# Tuning a helical minibinder against the loops of a cupin

The surface that this binder covers on its target, a cupin, is made mostly of loops. One stretch is rich in proline and glycine and offers exposed backbone and small nonpolar patches, while another is crowded with charged side chains. The binder, a 66-residue miniprotein, lays two helices across them.

Target sequence: MKAVYALAFTCAAACIGAGSANATVTSVPKESSETTHSNGQLQPPVSYATLWADDEGATHVGHCRLEGLEFKSYAPPAAPQWIGVSPDDIESIAYAVLPPGYVGSWHHAPGPQWVITLQGKWSVETTDGSVLVQGPGEMQFNADSKSRPRPDDERAGHLTRTVGDEPNVQLIVKLKPGAADKRANGNCAY

Starting binder sequence: MTKEERKKLELEILEELREEVLASFLKVRQKLEKAGASEELVYAVSDVSQEASAAIAQMRLEVVLR

Here is the predicted structure of the unmutated complex.
Amino acid sequence: MKAVYALAFTCAAACIGAGSANATVTSVPKESSETTHSNGQLQPPVSYATLWADDEGATHVGHCRLEGLEFKSYAPPAAPQWIGVSPDDIESIAYAVLPPGYVGSWHHAPGPQWVITLQGKWSVETTDGSVLVQGPGEMQFNADSKSRPRPDDERAGHLTRTVGDEPNVQLIVKLKPGAADKRANGNCAY
Amino acid sequence: MTKEERKKLELEILEELREEVLASFLKVRQKLEKAGASEELVYAVSDVSQEASAAIAQMRLEVVLR
């Protein structure tokens, strides 16, 4: 199978300059000197969507919370933040740009991956008929690599479309095989 | 018909083609399964179906980019 739709284009997209500062969170409440590494620190809610495959190989959309991030300084001596995704788990990072009018083919993700929408809108359809539409700042985790055709459905995986008249720009963070296994929670693979 | 209207119609026809190809391959695969064909042959038909679907998506993309 050719990977026609993942990598067809040069990256012509302008980088969106996000001169963001971390919002200064209200101060962390307390001294933690002797407490163990867990905490009284409540991770703020972070949502993501997921594409997952059931044991028959049909695909579904789930809605999940990103949990289990470690509260630590990303760059000492900076104040702590909730940090995730070990560099050792990352296989590759790529931008993808889909023109307006793009429709892919039914396919499953090659392995566990994040897709973060940076510009424009797009949709993914799963074999159960669900359609997830995402725009800038939204993210999904693709955990549908075990999808396969079924007796009454030749489709497997998901079908991607650009939505609207703007190009869709994505950041794809592919994880190594097995990297998400320890974080699974029901059908929420990450 | 304007160029834009013709392009839209072409894109709709190619999407319909993808759906018809998928449906045809499903019918063939179901006949093979009922006839007791080997799993190897059944999987091969699904692989050809996937290749055809990808080729149609590429053809459609060429129209999109025109």

All structures and outcomes here are computed rather than measured, with changes in binding inferred from how a prediction model rates each variant's interface.

In the starting design, the binder's Ala57, Arg60, Leu61, Val64 and Leu65, toward the end of helix 2, cover the target loop from Pro99 to Gly104. At the charged loop, target Glu154 forms a salt bridge with binder Arg29, accepts a hydrogen bond from binder Ser46 and rests against binder Ser49. Earlier in helix 1, binder Glu15 pairs with target Arg161. Each variant is built on the baseline, meaning the best design so far, and compared with it.

## 1. S53Q/A55E

Predicted engagement of the target intensifies in the S53Q/A55E variant. Both positions lie in binder helix 2. Ser53 only brushes target Ser105, and the longer glutamine also reaches lightly to target Trp106, while position 55 has no consistent partner as either alanine or glutamate.

Helix 1 adjusts too: binder Leu22 now meets target Arg155, binder Phe25 meets target Glu154, and binder Arg29 shifts its packing from target Glu154 to Pro149. A better seating on the charged loop may explain the gain, though neither substitution can be credited alone. Both enter the baseline.

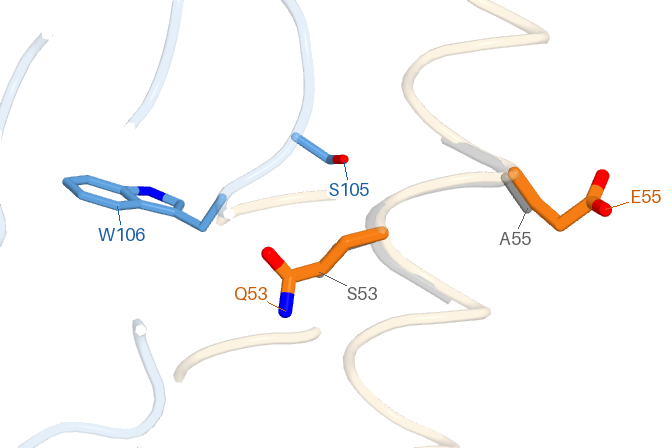
The S53Q/A55E substitutions are shown with target Ser105 and Trp106, with old side chains in gray, new ones in orange and target residues in blue. Only one of the repeated predictions is pictured each time, with dashes for its possible hydrogen bonds; the text follows the consensus of the predictions, so the two can differ.

## 2. F25R/Q50I

Carrying F25R/Q50I, the binder is severely impaired in predicted binding relative to the baseline. Its Phe25, in helix 1, lies against target Glu154, whereas its Gln50, in helix 2, has no lasting contact. The variant cannot be placed reliably on the target, so its contacts are unknown. An arginine near a glutamate looks attractive, but it costs a flat aromatic surface; that loss, the new isoleucine or both could be responsible. The baseline stands.

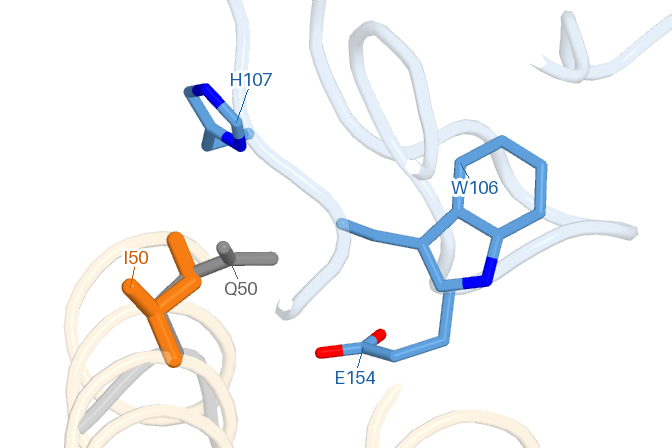
Q50I is overlaid on the earlier design's pose beside target Trp106, His107 and Glu154.

## 3. L22F/S46A

In the L22F/S46A variant, the modelled interaction with the target is greatly weakened. In the baseline, binder Leu22 nestles against target Glu154 and Arg155, and binder Ser46 hydrogen-bonds to the same glutamate. No dependable arrangement emerges for the variant. Alanine lacks the hydroxyl needed for that bond, and phenylalanine may be too bulky for the leucine's space, but the effects cannot be separated. Neither substitution is kept.

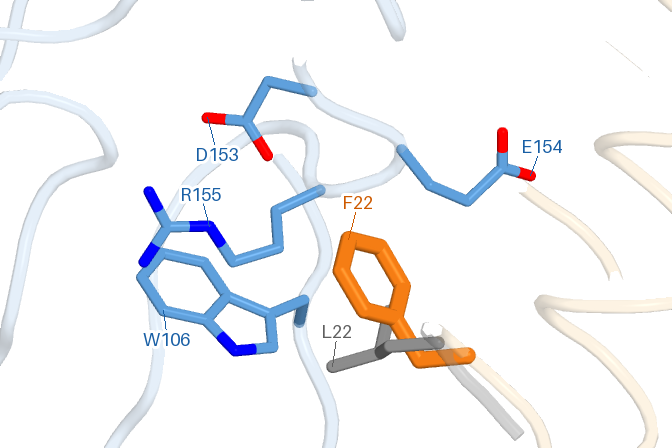
L22F is laid onto the earlier design's pose among target Trp106, Asp153, Glu154 and Arg155.

## 4. Q58E

Engagement of the target by the Q58E variant is predicted to grow stronger. Position 58, in binder helix 2, makes no regular contact with the target before or after. Elsewhere on that helix, Tyr43 comes to rest on target Arg148, and Ser46 on target Pro149. The added negative charge might act at a distance, but the contacts do not show how it produces this gain. Q58E joins the baseline.

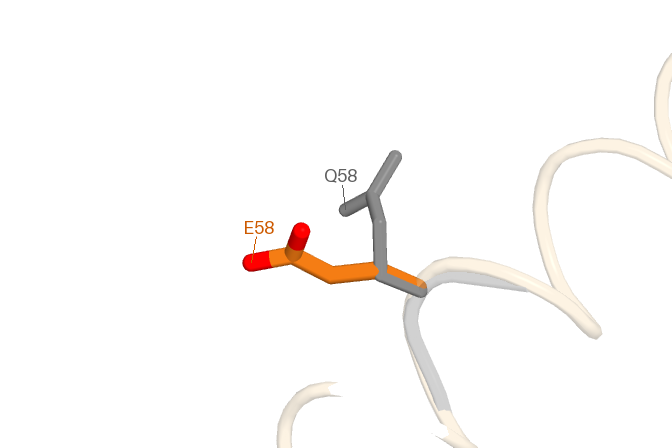
Q58E is shown with no target residue near enough to draw.

## 5. R18V

With R18V, the binder is expected to bind about as well as the baseline. Its Arg18, in helix 1, sits close to target Arg161, putting like charges together. Valine removes that pairing and forms no stable contact of its own. Any repulsion is probably mild, or its relief is offset by valine's poorer fit to a helix. The baseline retains Arg18.

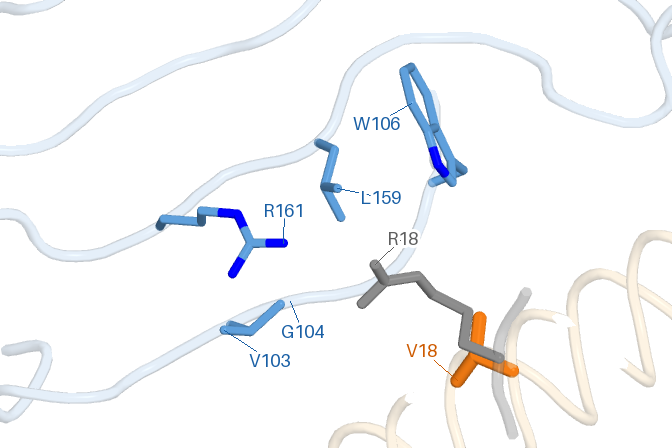
R18V is shown with target Val103, Gly104, Trp106, Leu159 and Arg161.

## 6. L22F/L65V

In the L22F/L65V variant, the computed interaction is much weaker. The two binder leucines serve different loops, Leu22 against target Glu154 and Arg155, and Leu65 against target Pro99. The variant has no trustworthy placement. A shorter valine might fail to reach the proline, and a second setback involving Phe22 casts suspicion on the ring, although neither variant tests it alone. Both leucines stay.

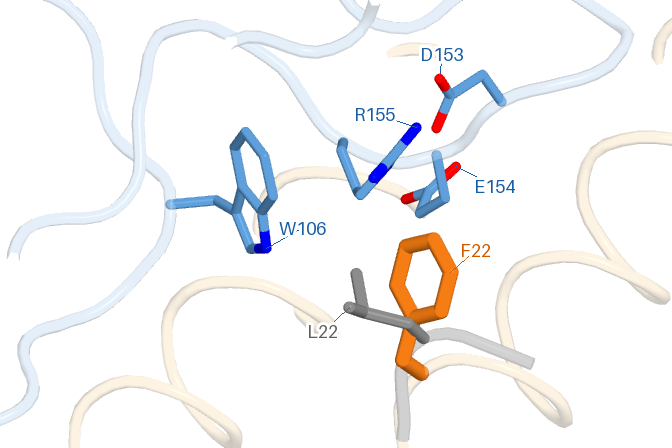
L22F is superimposed on the earlier design's pose with target Trp106, Asp153, Glu154 and Arg155.

## 7. L22Y/R29W

Predicted engagement wanes sharply in the L22Y/R29W variant. In the baseline, binder Arg29 lies along target Pro149 and Arg150, hydrogen-bonds to their backbone and forms a salt bridge with target Glu154. Tryptophan has neither the charge nor arginine's fan of hydrogen-bond donors, and tyrosine again puts a ring in place of binder Leu22. Either change could explain why the model finds no convincing complex. The pair is dropped.

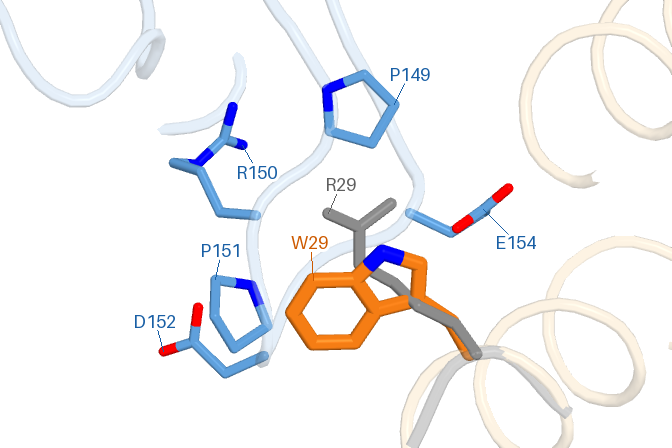
R29W is overlaid on the earlier design's pose near target Pro149, Arg150, Pro151, Asp152 and Glu154.

## 8. R29V/R60E

Carrying R29V/R60E, the binder falls far below the baseline in predicted binding. Its Arg29 grips the charged loop, while its Arg60 hydrogen-bonds to the backbone of target Gly101 and leans on target Val103. Neither a valine nor a charged glutamate side chain can donate such bonds. The variant's position on the target is uncertain, plausibly because its hold on both loops is loosened at once. Both arginines remain.

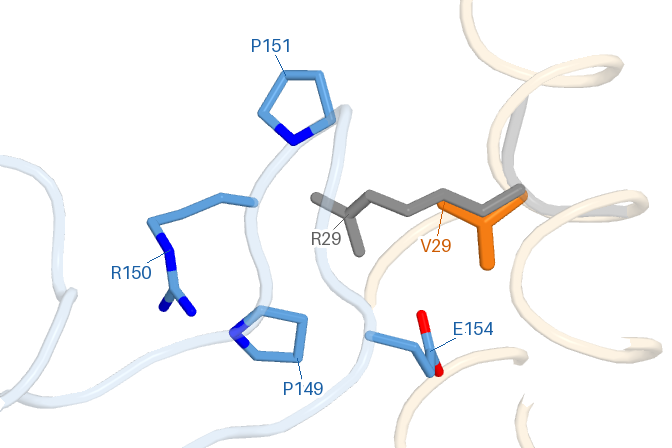
R29V is laid onto the earlier design's pose beside target Pro149, Arg150, Pro151 and Glu154.

## 9. S49D

In the S49D variant, the predicted interaction is greatly weakened. Binder Ser49, in helix 2, sits directly against target Glu154. Aspartate keeps no steady contact there, and the binder adopts a different pose. The likely cause is that a small neutral side chain fits beside the target's carboxylate, whereas another carboxylate is repelled. Serine is retained.

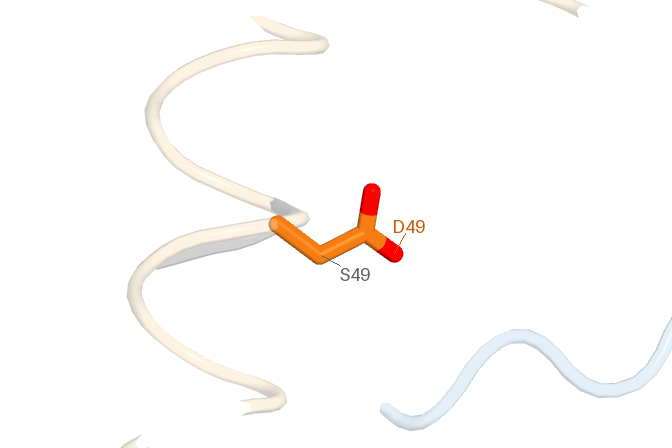
S49D is shown with the old binder laid onto the new pose and no target residue close enough to draw.

## 10. R60S

Engagement by the R60S variant is predicted to wane. Serine at binder position 60 loses both the hydrogen bond to the backbone of target Gly101 and the contact with target Val103. This single substitution suggests that arginine is useful for its reach, with a polar tip that finds the backbone and a long stem that can cover a nonpolar neighbor. The baseline keeps Arg60.

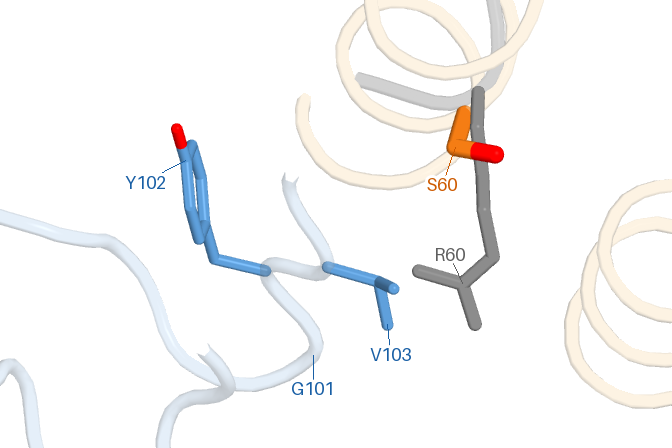
R60S is shown with target Gly101, Tyr102 and Val103.

## 11. L22Y/R29Y

With L22Y/R29Y, the binder is heavily impaired in modelled binding. Both helix 1 positions normally touch the charged loop around target Glu154, and the variant yields no reliable pose. Tyrosine at binder position 29 can donate a hydrogen bond but cannot replace the salt bridge. Since L22Y is present again, the loss cannot be assigned to either position, and neither substitution is adopted.

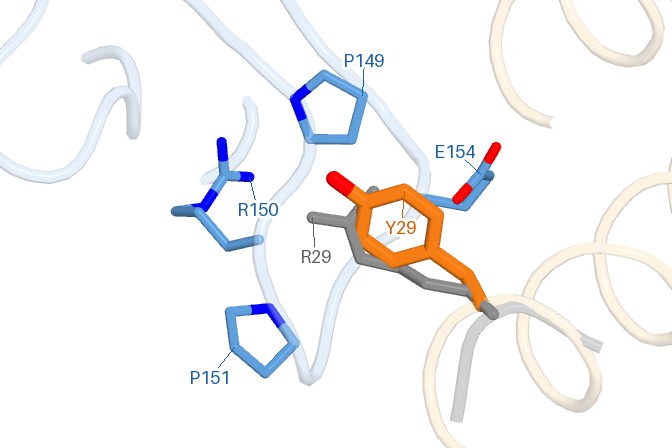
R29Y is superimposed on the earlier design's pose with target Pro149, Arg150, Pro151 and Glu154.

## 12. R18K/V64E

In the R18K/V64E variant, the computed interaction is far weaker. Binder Lys18 leaves a positive charge near target Arg161, and binder Glu64 still touches target Gly101, as valine does. The contact changes appear at the other loop: binder Ser46 and Ser49 let go of target Glu154, and binder Arg29 no longer lies against target Arg150, although binder Leu26 gains contact with that glutamate.

Because position 18 tolerates valine, the new charge at position 64 is the likelier cause, though it is not isolated here. The baseline is unchanged.

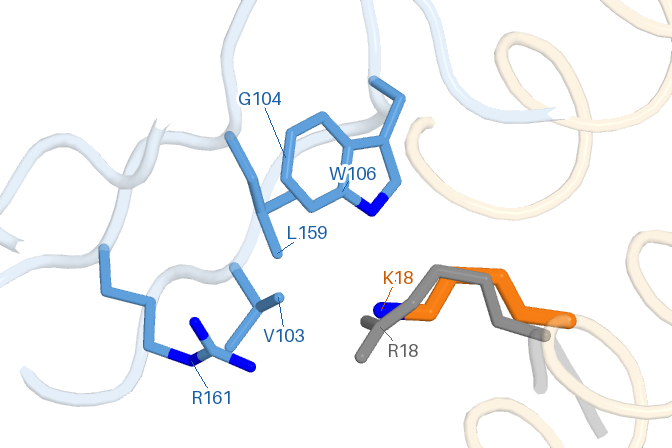
R18K is shown with target Val103, Gly104, Trp106, Leu159 and Arg161.

## 13. V64S

Predicted engagement drops steeply in the V64S variant. Binder Val64, near the end of helix 2, covers target Gly101, and serine does not maintain that contact. Binder Arg60 also loses its hydrogen bond to the same glycine, and binder Leu22 parts from target Glu154. Glycine leaves the backbone open to close approach, so a compact nonpolar group there may steady the wider interface. Valine stays.

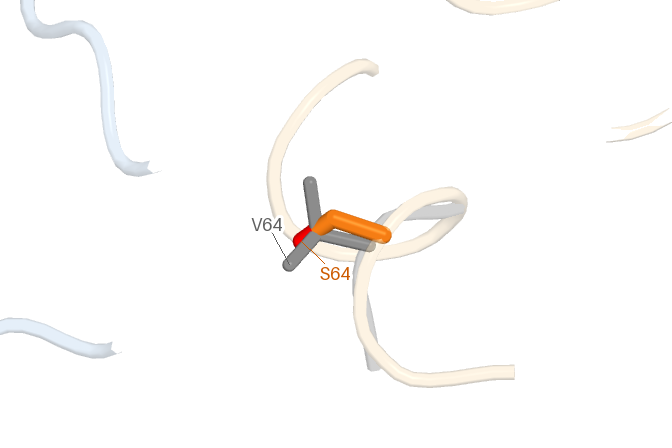
V64S is shown with the old binder overlaid on the new pose and no target residue within drawing range.

## 14. Q53A

Carrying Q53A, the binder is expected to bind far less well than the baseline. Its Gln53 only grazes target Ser105 and Trp106, yet with alanine the model cannot settle on a placement. Such light contacts do not explain so large an effect. The result shows that glutamine matters in this baseline, without proving that it alone produced the gain in variant 1. Gln53 is kept.

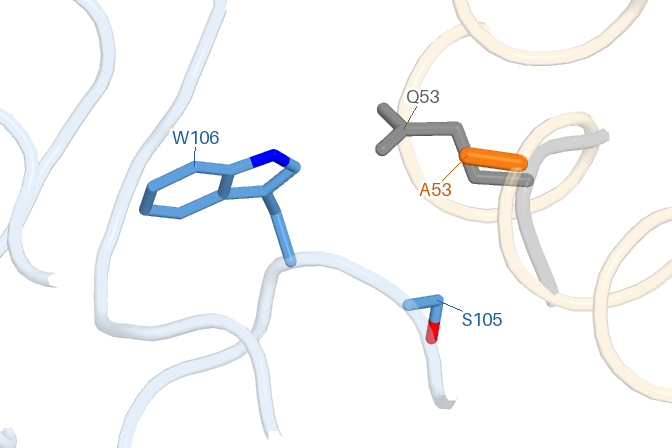
Q53A is laid onto the earlier design's pose next to target Ser105 and Trp106.

## 15. L22P

In the L22P variant, the modelled interaction is severely weakened. Where binder Leu22 fits against target Glu154 and Arg155, proline only skims them. Binder Arg29 trades packing against target Arg150 for Glu154, while binder Tyr43 and Ser49 lose their packing against target Arg148 and Glu154, respectively. Proline is shorter than leucine and lacks the backbone hydrogen that a helix uses, so both lost surface and distortion of helix 1 may contribute. The substitution is discarded.

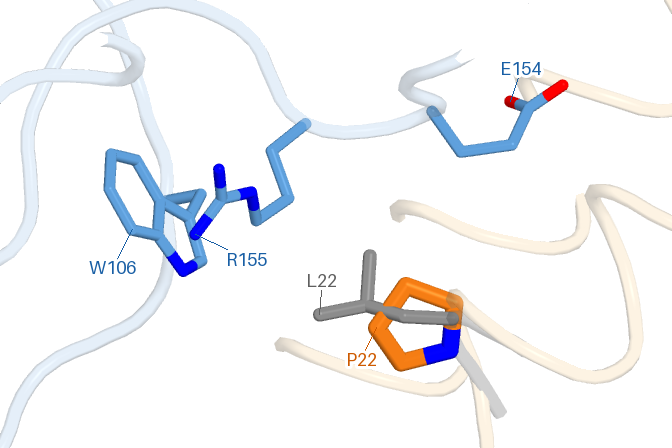
L22P is shown with target Trp106, Glu154 and Arg155.

## 16. E33R

Engagement of the target by the E33R variant is predicted to intensify. Binder Glu33, in helix 1, rests on target Pro151, whereas arginine makes only glancing contact with target Arg150 and Pro151. One helical turn away, binder Arg29 gains a hydrogen bond to the backbone of target Asp153 and settles against target Glu154, giving up its packing on target Pro149 and Arg150.

The benefit therefore seems indirect. Removing a neighboring negative charge may free Arg29 to turn toward the acidic part of the loop. E33R enters the baseline.

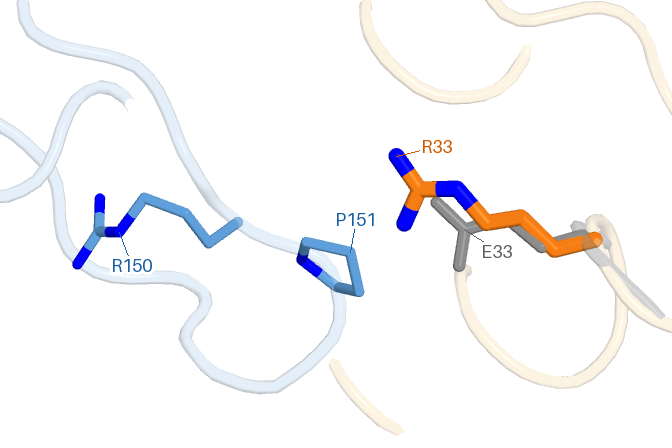
E33R is shown near target Arg150 and Pro151, with the old binder laid onto the new pose.

## 17. L22Q/E51K

With L22Q/E51K, the binder is greatly impaired in predicted binding. Glutamine at its position 22 replaces leucine's close fit with faint touches on target Trp106, Glu154 and Arg155. In helix 2, Lys51 loses the contact that Glu51 makes with target Met1.

Binder Arg33 gains packing against target Pro151, and binder Gln53 a hydrogen bond to target Glu154. However, binder Glu15, Phe25 and Leu26 lose their packing against target Val103, Glu154 and Asp153, respectively. The new contacts apparently fail to offset those losses, and the share of each substitution is unknown. Neither is carried forward.

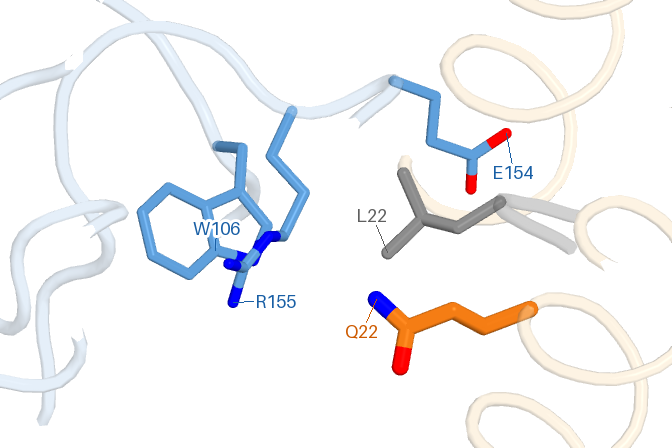
L22Q is shown with target Trp106, Glu154 and Arg155.

## The final design and what the target favors

The best design overall is variant 16, which carries E33R/S53Q/A55E/Q58E. It is predicted to bind far better than the starting design, and its interface is modelled with confidence.

Final binder sequence: MTKEERKKLELEILEELREEVLASFLKVRQKLRKAGASEELVYAVSDVSQEAQAEIAEMRLEVVLR

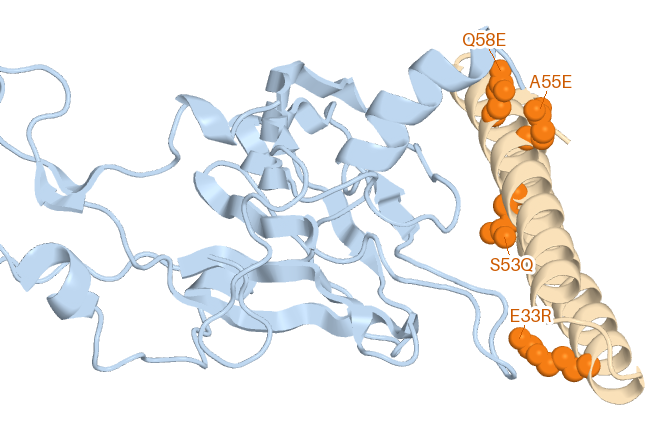
The whole final complex is shown with the target in pale blue, the binder in pale orange and the side chains that differ from the start as orange spheres.

The predictions favor a binder that surrounds target Glu154 with complementary side chains. On the binder, Arg29 supplies a positive charge and hydrogen bonds to the loop backbone, Ser46 and Ser49 supply small neutral hydroxyls, and Leu22 and Phe25 supply nonpolar surface. Of these positions, only 22 and 49 are tested alone, so the case for the others rests on contacts and paired substitutions. At the loop around target Gly101, the predictions favor a long hydrogen-bond donor at binder position 60 and a compact nonpolar residue at 64, with binder Leu61 and Leu65 covering target Pro99.

They also favor the binder's Gln53, Arg33 and Glu58, which touch the target lightly or not at all, while Glu55 has no separate test and position 18 accepts valine with little change. The binder changes they argue against are a negative charge at 49, serine at 60, polar residues at 64, alanine at 53 and proline at 22. With less certainty, they also discourage aromatic or polar replacements for Leu22 and any uncharged replacement for Arg29.